Nanobody substitutions at a Miltoncostaea reductase surface

A binder at this site had to cover aromatic and aliphatic side chains, spread over helices, strands and loops, while accommodating the charged groups and exposed backbone among them. The target was a nitroreductase/quinone reductase family protein from Miltoncostaea, and the binder was a 117-residue nanobody.

Target sequence: MGMDFTGWNRAVIEEFRANGGHVEEFATRPLVILHSVGAKSGKERLNPLMHLKEDGAIVVFASRAGEDAHPDWYYNVKANPEVEVELGDRTVRGRAEEVTGDERDRIWEEMKTKYPQFAEYEAATSRVIPVVRIHLQG

Starting nanobody: QVQLQESGGGLVQPGGSLRLSCAASGSTDTGLIRGWYRQAPGKQRELVAAISYSGLTEYADSVKGRFTISRDNAKNTVYLQMNSLKPEDTAVYYCTAADPLIYLQYWGQGTQVTVSS

Predicted complex (target, then binder):
């Protein structure tokens, strides 16, 4: 049983929105906020996420505590790939697509090079972390 | 890598107080959530208290009003002030640090707290 991060997420989102996307504790790991639709509930879900930027897209990574499942947002975007993303200065629509195969592995290696903490995470889990590209429409 | 070192455990009478400390080393990340878990014999490990970098706290219901978590970011150290201790607080207390963005969690080796006459 892990910590309940609900209050933490809310505080991070509030700071993100108040400061144009800047969150002091993550200055070296800039965030986006993913808006997805809950696969069972149909309700909006908000997740602050690390990301990689691409031309016209961002890439996010489905890490999660424990070995038994991927994070809820991953399943939400698989069920409903039409999402919104807060970039700090604006909110844009996007379409999520899971990246697989050699392309997934290349991006994962890039992520680990830029953020070595992901290499520590990978070493601590047997789960292969999904990589999701969000094609931005704005 | 993050290494965590607990201190301050021991034997205390019911109604007494202890202050646990947890120093972290090896971390350059500022966004770790710090906390304490405990495990009594024959029971599952349970959250006691957690504190974010910005000072947002959470407590288990069983310790609210009696325990206070705090952090000194300059010393990279977290404290658990435990007041009004009861025999059911007897456990090994583990400090933890969690990276909430990638869900990487680090654990200390634990310190024994025993509340007994």
């Amino acid at each position: 049983m892990g910590m309940d991060f609900t209050g933490w997420n809310r505080a991070v989102i509030e700071e993100f929105r108040a400061n144009g996307g800047h969150v002091e504790e993550f200055a070296t790991r800039p965030l986006v906020i993913l808006h997805s639709v809950g696969a069972k509930s149909g309700k909006e879900r908000l997740n602050p996420l690390m990301h990689l930027k691409e031309d016209g897209a961002i890439v996010v990574f489905a890490s999660r505590a424990g070995e038994d499942a991927h994070p809820d947002w991953y399943y939400n975007v698989k069920a409903n790939p039409e999402v919104e993303v807060e970039l700090g200065d604006r909110t844009v629509r996007g379409r999520a697509e899971e990246v697989t195969g050699d392309e997934r592995d290349r991006i994962w290696e890039e992520m680990k090079t830029k953020y070595p903490q992901f290499a520590e995470y990978e070493a601590a889990t047997s789960r292969v972390i999904p990589v999701v590209r969000i094609h931005l429409q704005g | 890598q993050v290494q965590l070192q607990e201190s301050g455990g021991g034997l205390v009478q019911p109604g007494g107080s202890l202050r646990l400390s947890c120093a972290a080393s090896g971390s350059t990340d500022t966004g770790l959530i710090r906390g304490w878990y405990r495990q009594a014999p024959g029971k599952q490990r349970e959250l006691v208290a957690a504190i974010s970098y910005s000072g947002l706290t959470e407590y288990a219901d069983s310790v609210k009003g009696r325990f206070t978590i705090s952090r000194d970011n300059a010393k990279n150290t977290v404290y658990l002030q435990m007041n009004s201790l009861k025999p059911e607080d007897t456990a090994v207390y583990y400090c933890t640090a969690a990276d909430p963005l990638i869900y990487l969690q680090y654990w200390g080796q634990g310190t024994q707290v025993t509340v007994s006459s």

Every structure and change in binding described here was computed, and none was measured. Each mutant was made from the incumbent, the best design up to that point, and compared with it. Substitutions always refer to the binder, and numbering runs sequentially along each chain rather than by an antibody scheme.

The modeled complex suggested that Leu101→Phe with Leu104→Phe, both in CDR3, greatly loosened binding. Leu101 had sat among the target's Trp8, Phe26, Leu31 and Met50, and phenylalanine kept these neighbors while adding Pro48. Position 104 moved from target Glu120 to Tyr121 and Ala124. A rigid ring may have fitted the hydrophobic pocket less well than leucine, although neither substitution was tried alone.

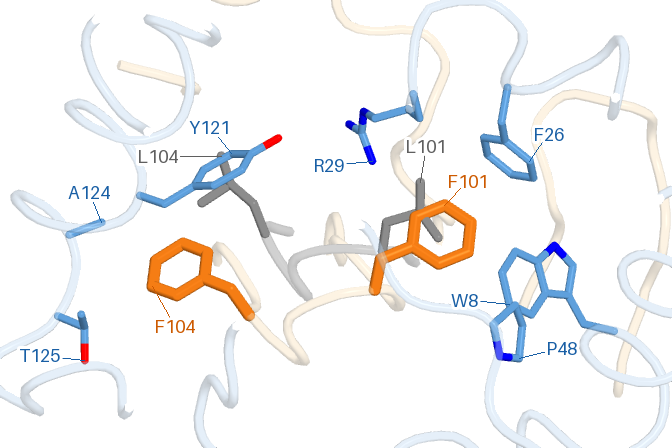
Leu101→Phe and Leu104→Phe, with old side chains gray, new ones orange, and target residues including Trp8, Phe26 and Tyr121 blue. Throughout, dashed lines are the polar contacts of just the one model drawn; the text goes by what most predictions agree on, which may be fewer bonds.

The CDR2 mutant carrying Tyr53→Arg and Glu58→Thr looked like a far worse binder in the prediction. Arg53 stayed against target Glu25 and added a hydrogen bond involving backbone. Thr58 removed a like-charge approach to target Asp4 but found no stable partner. The nanobody shifted, and its Thr30 lost a hydrogen bond to the Glu25 backbone, so apparently better charge matching may have come at the cost of overall fit.

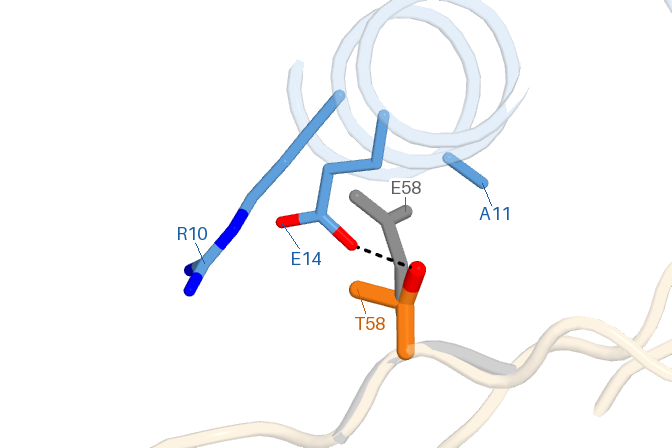
Glu58→Thr near target Arg10, Ala11 and Glu14, with the old binder laid onto the new pose.

Our calculations indicated that Asp29→Pro in CDR1 with Ala50→His in CDR2 was about neutral toward complex formation. Position 29 only grazed the target in either form. Ala50 had rested on target Met3, whereas histidine met Phe5, and the binder's Ala98 gained a Met3 contact as its Leu47 lost one. This resembled an even exchange, and the incumbent stayed.

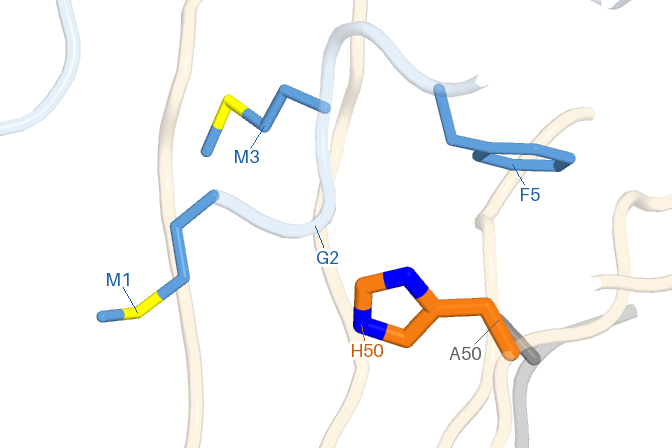
Ala50→His beside target Met1, Gly2, Met3 and Phe5.

Modeling suggested that Leu104→Tyr with Tyr106→His, both in CDR3, left binding essentially unchanged. Where leucine had leaned on target Glu120, Tyr104 hydrogen-bonded to it and reached Ala65, Tyr121 and Ala124. His106, however, gave up the hydrogen bond that Tyr106 had made to the same glutamate. Gain and loss plausibly canceled, and neither substitution was kept.

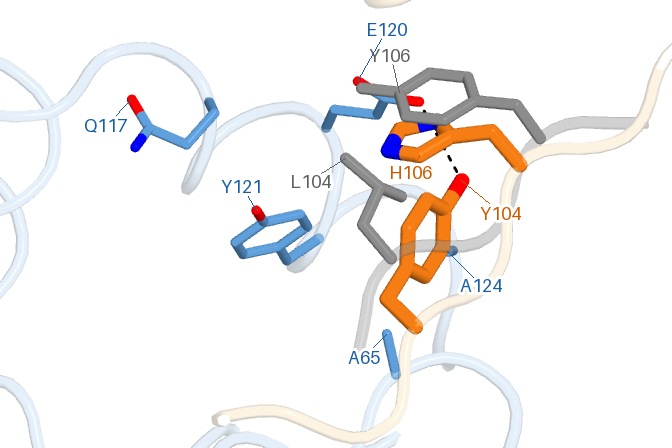
Leu104→Tyr and Tyr106→His with target Ala65, Glu120, Tyr121 and Ala124.

The Asp99→Asn mutant was predicted to be a far worse binder than the incumbent. This CDR3 aspartate had formed a salt bridge with target Arg29, and with asparagine the nanobody could not be placed reliably. Asparagine has nearly the same size and shape but no charge, so this single substitution pointed to the ion pair as an anchor.

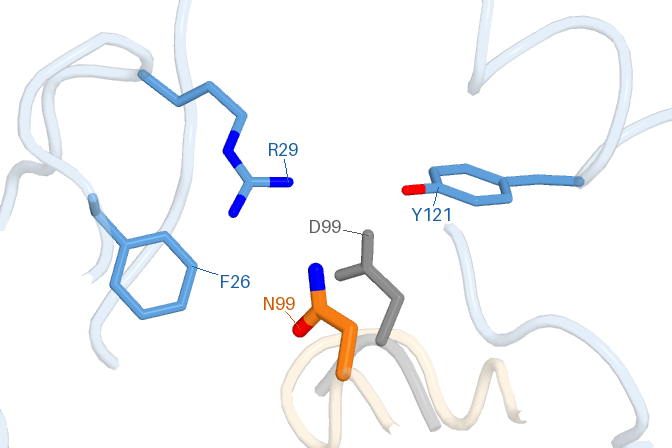
Asp99→Asn with target Phe26, Arg29 and Tyr121.

Calculations indicated that Tyr53→Asp, Thr96→Ser, Leu101→Ile and Tyr103→Phe together strongly disfavored the complex. Asp53 put an acid beside target Glu25, and Ser96 lost a faint contact with target Met3. Ile101 left target Trp8 for Pro48 and Leu49, while Phe103 kept target Arg64 but exchanged Ser63 and Ala65 for Phe5. Charge repulsion and altered branching in the pocket were both possible causes.

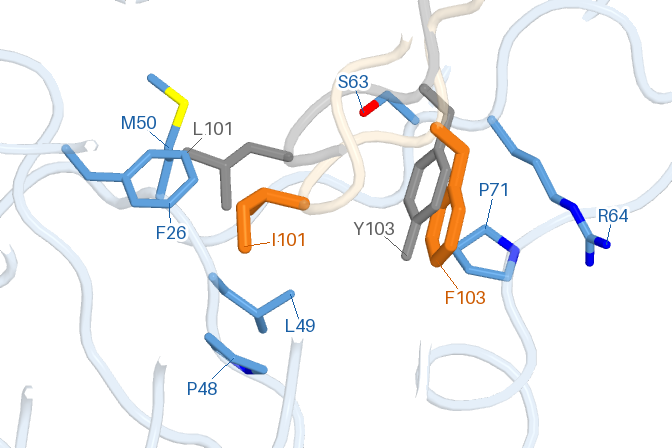
Leu101→Ile and Tyr103→Phe among target Phe26, Pro48, Leu49, Met50 and Arg64.

The model suggested that Tyr53→Met with Leu101→Gly weakened binding severely. No dependable arrangement emerged from which to read new contacts. Glycine removed the whole side chain that had lain among target Trp8, Phe26, Leu31 and Met50, making an empty pocket a likely explanation, though losing the ring against target Glu25 could have contributed.

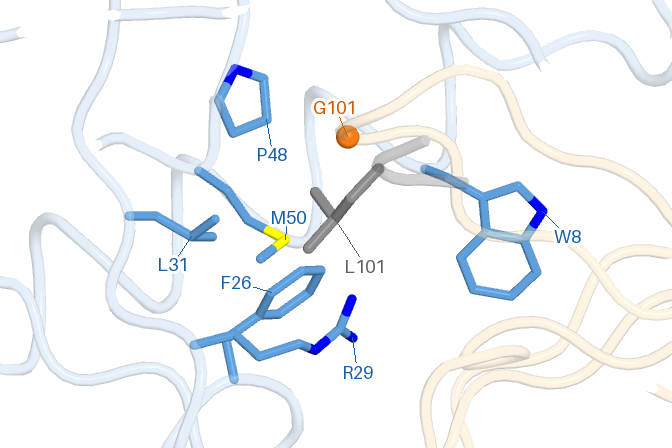
Leu101→Gly with target Trp8, Phe26, Leu31 and Met50.

With Thr30→Ile and Tyr103→Asp, the modeled nanobody looked like neither a better nor a worse binder, and the incumbent remained. In CDR1, Ile30 replaced a hydrogen bond to the target's Glu25 backbone with simple packing. In CDR3, Asp103 lost target Ser63, retained Arg64 and Ala65, and hydrogen-bonded to the Ala65 backbone. The aromatic ring at 103 therefore seemed dispensable.

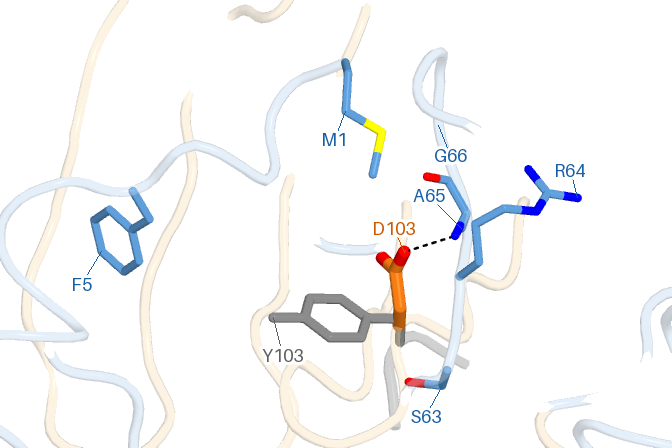
Tyr103→Asp beside target Ser63, Arg64, Ala65 and Gly66.

Our calculations indicated that Asp99→Gln with Tyr103→Trp heavily disfavored complex formation. The binding geometry became uncertain. Glutamine, like asparagine, could not supply the charge for the salt bridge to target Arg29, which may have been enough to explain the result. Any further cost of a bulky indole beside target Ser63, Arg64 and Ala65 could not be separated.

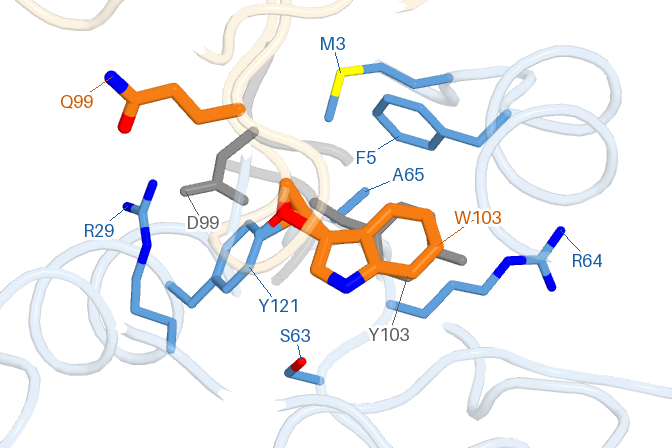
Asp99→Gln and Tyr103→Trp with target Arg29, Ser63, Arg64 and Ala65.

The modeled complex suggested that Tyr53→Arg with Glu58→Lys loosened binding. Arg53 lay against target Glu25, as tyrosine had, without forming a salt bridge. Lys58 left target Asp4 and only brushed Phe5. Placing positive charges near acids had thus produced no ion pairs. Both mutants containing Arg53 had fared badly, which cast suspicion on it without isolating it.

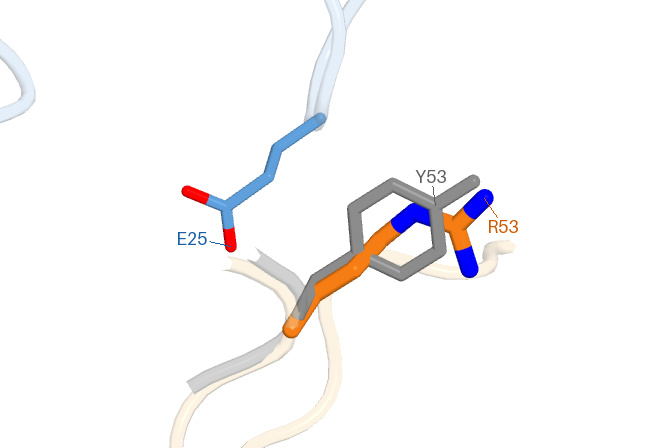
Tyr53→Arg against target Glu25.

The mutant combining Ile33→Phe and Leu101→Met looked like a much poorer binder in the calculations, which did not settle on a trustworthy complex. Ile33 in CDR1 had covered target Met3, Phe5 and Trp8, and Leu101 had shared that tryptophan. Both replacements were hydrophobic, suggesting that at least one of these positions also demanded a particular shape.

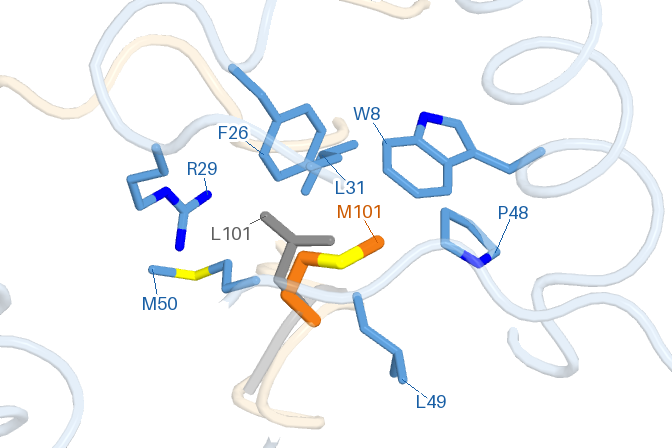
Leu101→Met with target Trp8, Phe26, Leu31, Pro48 and Met50.

Calculations indicated that Ile33→Phe, Arg34→Leu, Glu58→Tyr and Leu101→Glu together strongly disfavored association. The new contacts could not be assigned with confidence. Arg34 had lacked a stable target partner and Glu58 had sat near target Asp4, but the other two positions had faced the hydrophobic patch. Burying a carboxylate at 101 would probably be costly, and Phe33 had already appeared in an unfavorable mutant.

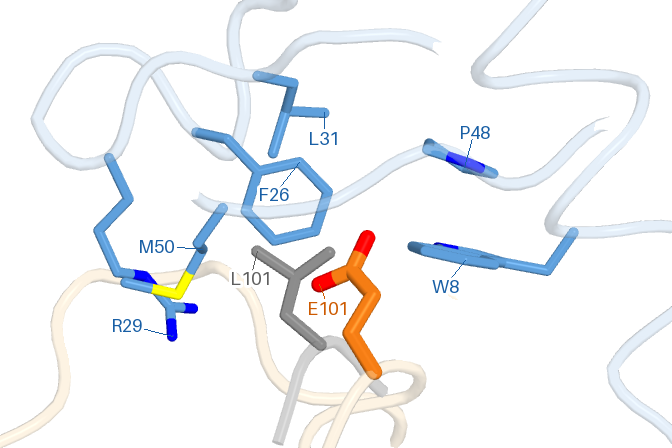
Leu101→Glu laid onto the earlier design's pose, among target Trp8, Phe26, Leu31 and Met50.

Modeling suggested that Tyr103→Gly tightened binding, and this mutant became the incumbent. Tyrosine had lain along target Ser63, Arg64 and Ala65, whereas glycine made only glancing contacts. The gains appeared next door, where the binder's Ile102 reached target Met50 and Tyr121 and formed a backbone hydrogen bond with Ser63. Removing the ring, or allowing glycine's wider range of backbone angles, probably let CDR3 settle more closely.

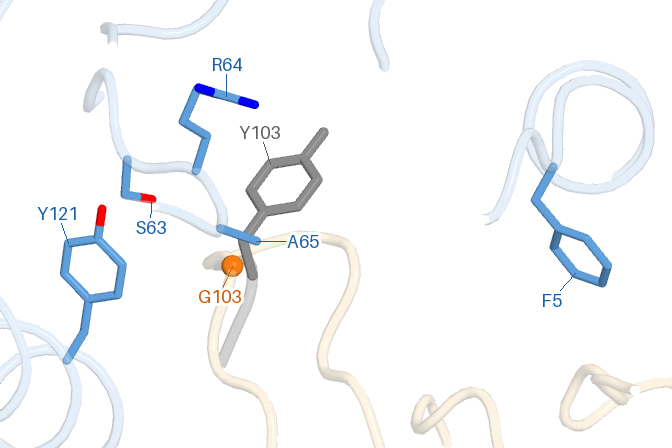
Tyr103→Gly with target Ser63, Arg64, Ala65 and Tyr121.

The Thr30→Ile mutant was predicted to bind about as well as the new incumbent and was not adopted. Once again, a hydrogen bond to the backbone of target Glu25 gave way to packing against that residue. Tested alone, the exchange implied that the threonine hydroxyl offered little that a nonpolar contact could not replace.

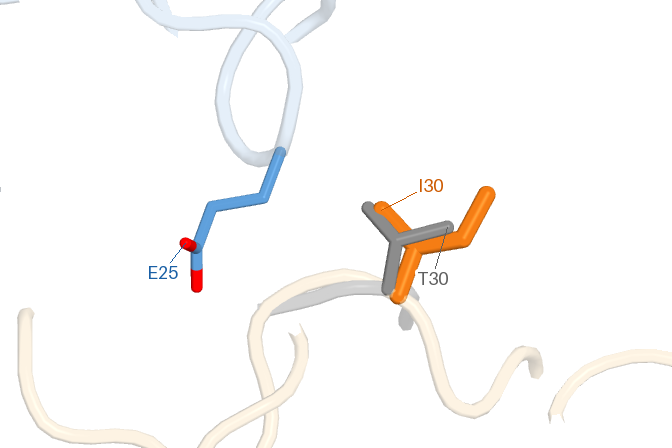
Thr30→Ile beside target Glu25.

Our calculations indicated that Thr30→Ile, Arg34→Met, Tyr53→Trp and Pro100→Gln together favored complex formation, and all four were carried forward. In CDR3, Pro100 had contacted target Trp8, while glutamine lay against Phe5 and Phe26 and hydrogen-bonded to Asn9. Ile30 moved to target Phe26 and Arg29, Trp53 stayed on target Glu25, and Met34 made no lasting contact. The binder's Asp29 also gained hydrogen bonds with target Thr28, although some packing on target Met3 and Phe5 was lost elsewhere. Glutamine's ability to reach past aromatic rings to a polar partner offered one explanation, but the credit belonged to the group.

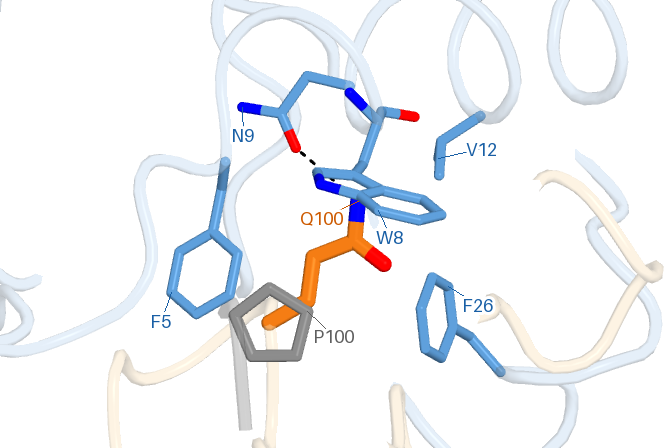
Pro100→Gln among target Phe5, Trp8, Asn9 and Phe26.

The modeled complex suggested that Ile51→Val with Glu58→Lys, both in CDR2, strengthened binding, and the pair joined the incumbent. Position 51 remained at the fringe of target Trp8. Glu58 had by now come to rest on that tryptophan, and lysine kept the contact while hydrogen-bonding to the backbone of target Asp4. The binder's Leu56 added a backbone hydrogen bond with Trp8. Lysine's long chain and terminal amine may have suited this setting, but its earlier loss alongside Arg53 suggested that any benefit depended on context.

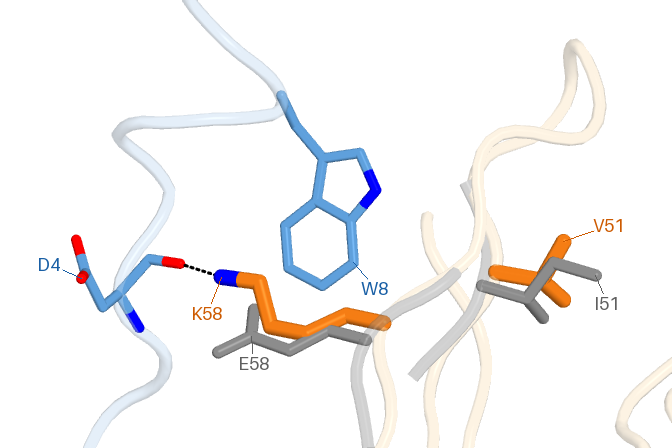
Glu58→Lys and Ile51→Val with target Asp4 and Trp8.

The mutant with Ile33→Leu and Leu104→Tyr looked like a worse binder than the incumbent in the model. Leu33 held target Phe5 and Trp8 but lost Met3, and Tyr104 kept target Tyr121 while trading Glu120 for Ala124. The binder's Asp29 also lost its hydrogen bonds to target Thr28 and a salt bridge to target Arg29. Different branching at 33 may have unsettled CDR1, though the tyrosine could also have been responsible.

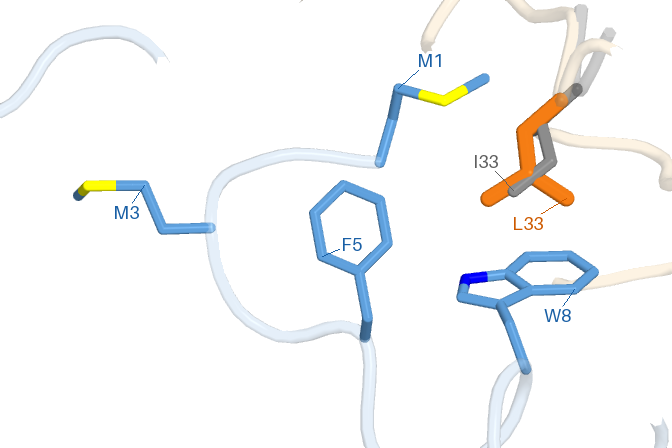
Ile33→Leu with target Met1, Met3, Phe5 and Trp8.

Calculations indicated that Thr28→Val in CDR1 with Ser54→Thr in CDR2 favored the complex, and both were retained. The binder's position 28 had no persistent target contact before or after, and position 54 only skimmed target Glu25 in either form. The contacts did not explain the improvement.

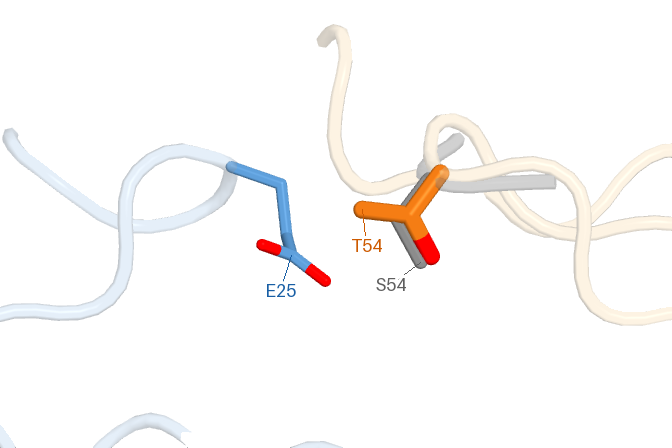
Ser54→Thr near target Glu25.

That mutant was the best design overall, with a confidently modeled interface and far better predicted binding than the starting nanobody. It carried Thr28→Val, Thr30→Ile, Arg34→Met, Ile51→Val, Tyr53→Trp, Ser54→Thr, Glu58→Lys, Pro100→Gln and Tyr103→Gly.

Final nanobody: QVQLQESGGGLVQPGGSLRLSCAASGSVDIGLIMGWYRQAPGKQRELVAAVSWTGLTKYADSVKGRFTISRDNAKNTVYLQMNSLKPEDTAVYYCTAADQLIGLQYWGQGTQVTVSS

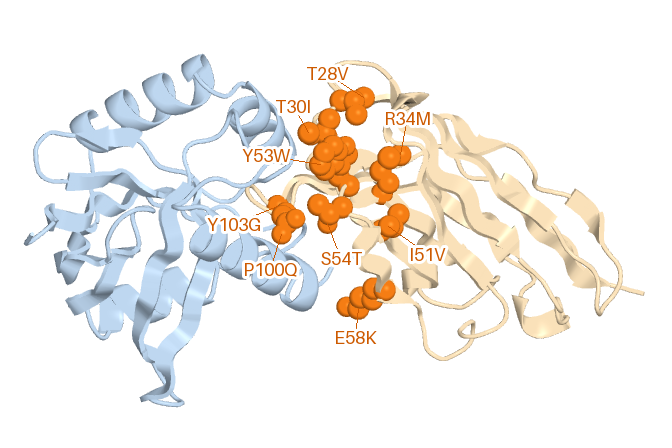
The whole final complex, with the target pale blue, the binder pale orange and the side chains that differ from the start as orange spheres.

The predictions favored an interface centered on CDR3. They called for a negative charge at 99 to pair with target Arg29, and for leucine at 101 against target Phe26, Leu31 and Met50. Glycine was preferred at 103, where it ended up in a backbone-to-backbone hydrogen bond with target Ala65, while the hydrophobic Ile102 met target Met50, Gln117, Phe118 and Tyr121. The best model also had Gln100 bonding to target Asn9, with the binder's Leu104 and Tyr106 engaging target Glu120.

Outside CDR3, the favored design kept Ile33 on target Phe5 and Trp8, a second acid at 29 paired with target Arg29, and an aromatic residue at 53 over target Glu24 and Glu25. Its Ala50, Ser52, Leu56 and Lys58 gathered around target Trp8, and position 30 accepted either threonine or isoleucine.

The clearest thing to avoid, according to the predictions, was neutralizing Asp99. Every mutant that replaced Leu101 or Ile33, or put a nonaromatic residue at 53, also lost ground, although those substitutions always came with others. Added bulk or a nearby opposite charge was no assurance of better predicted binding, and the models seemed to favor side chains that let the whole loop fit.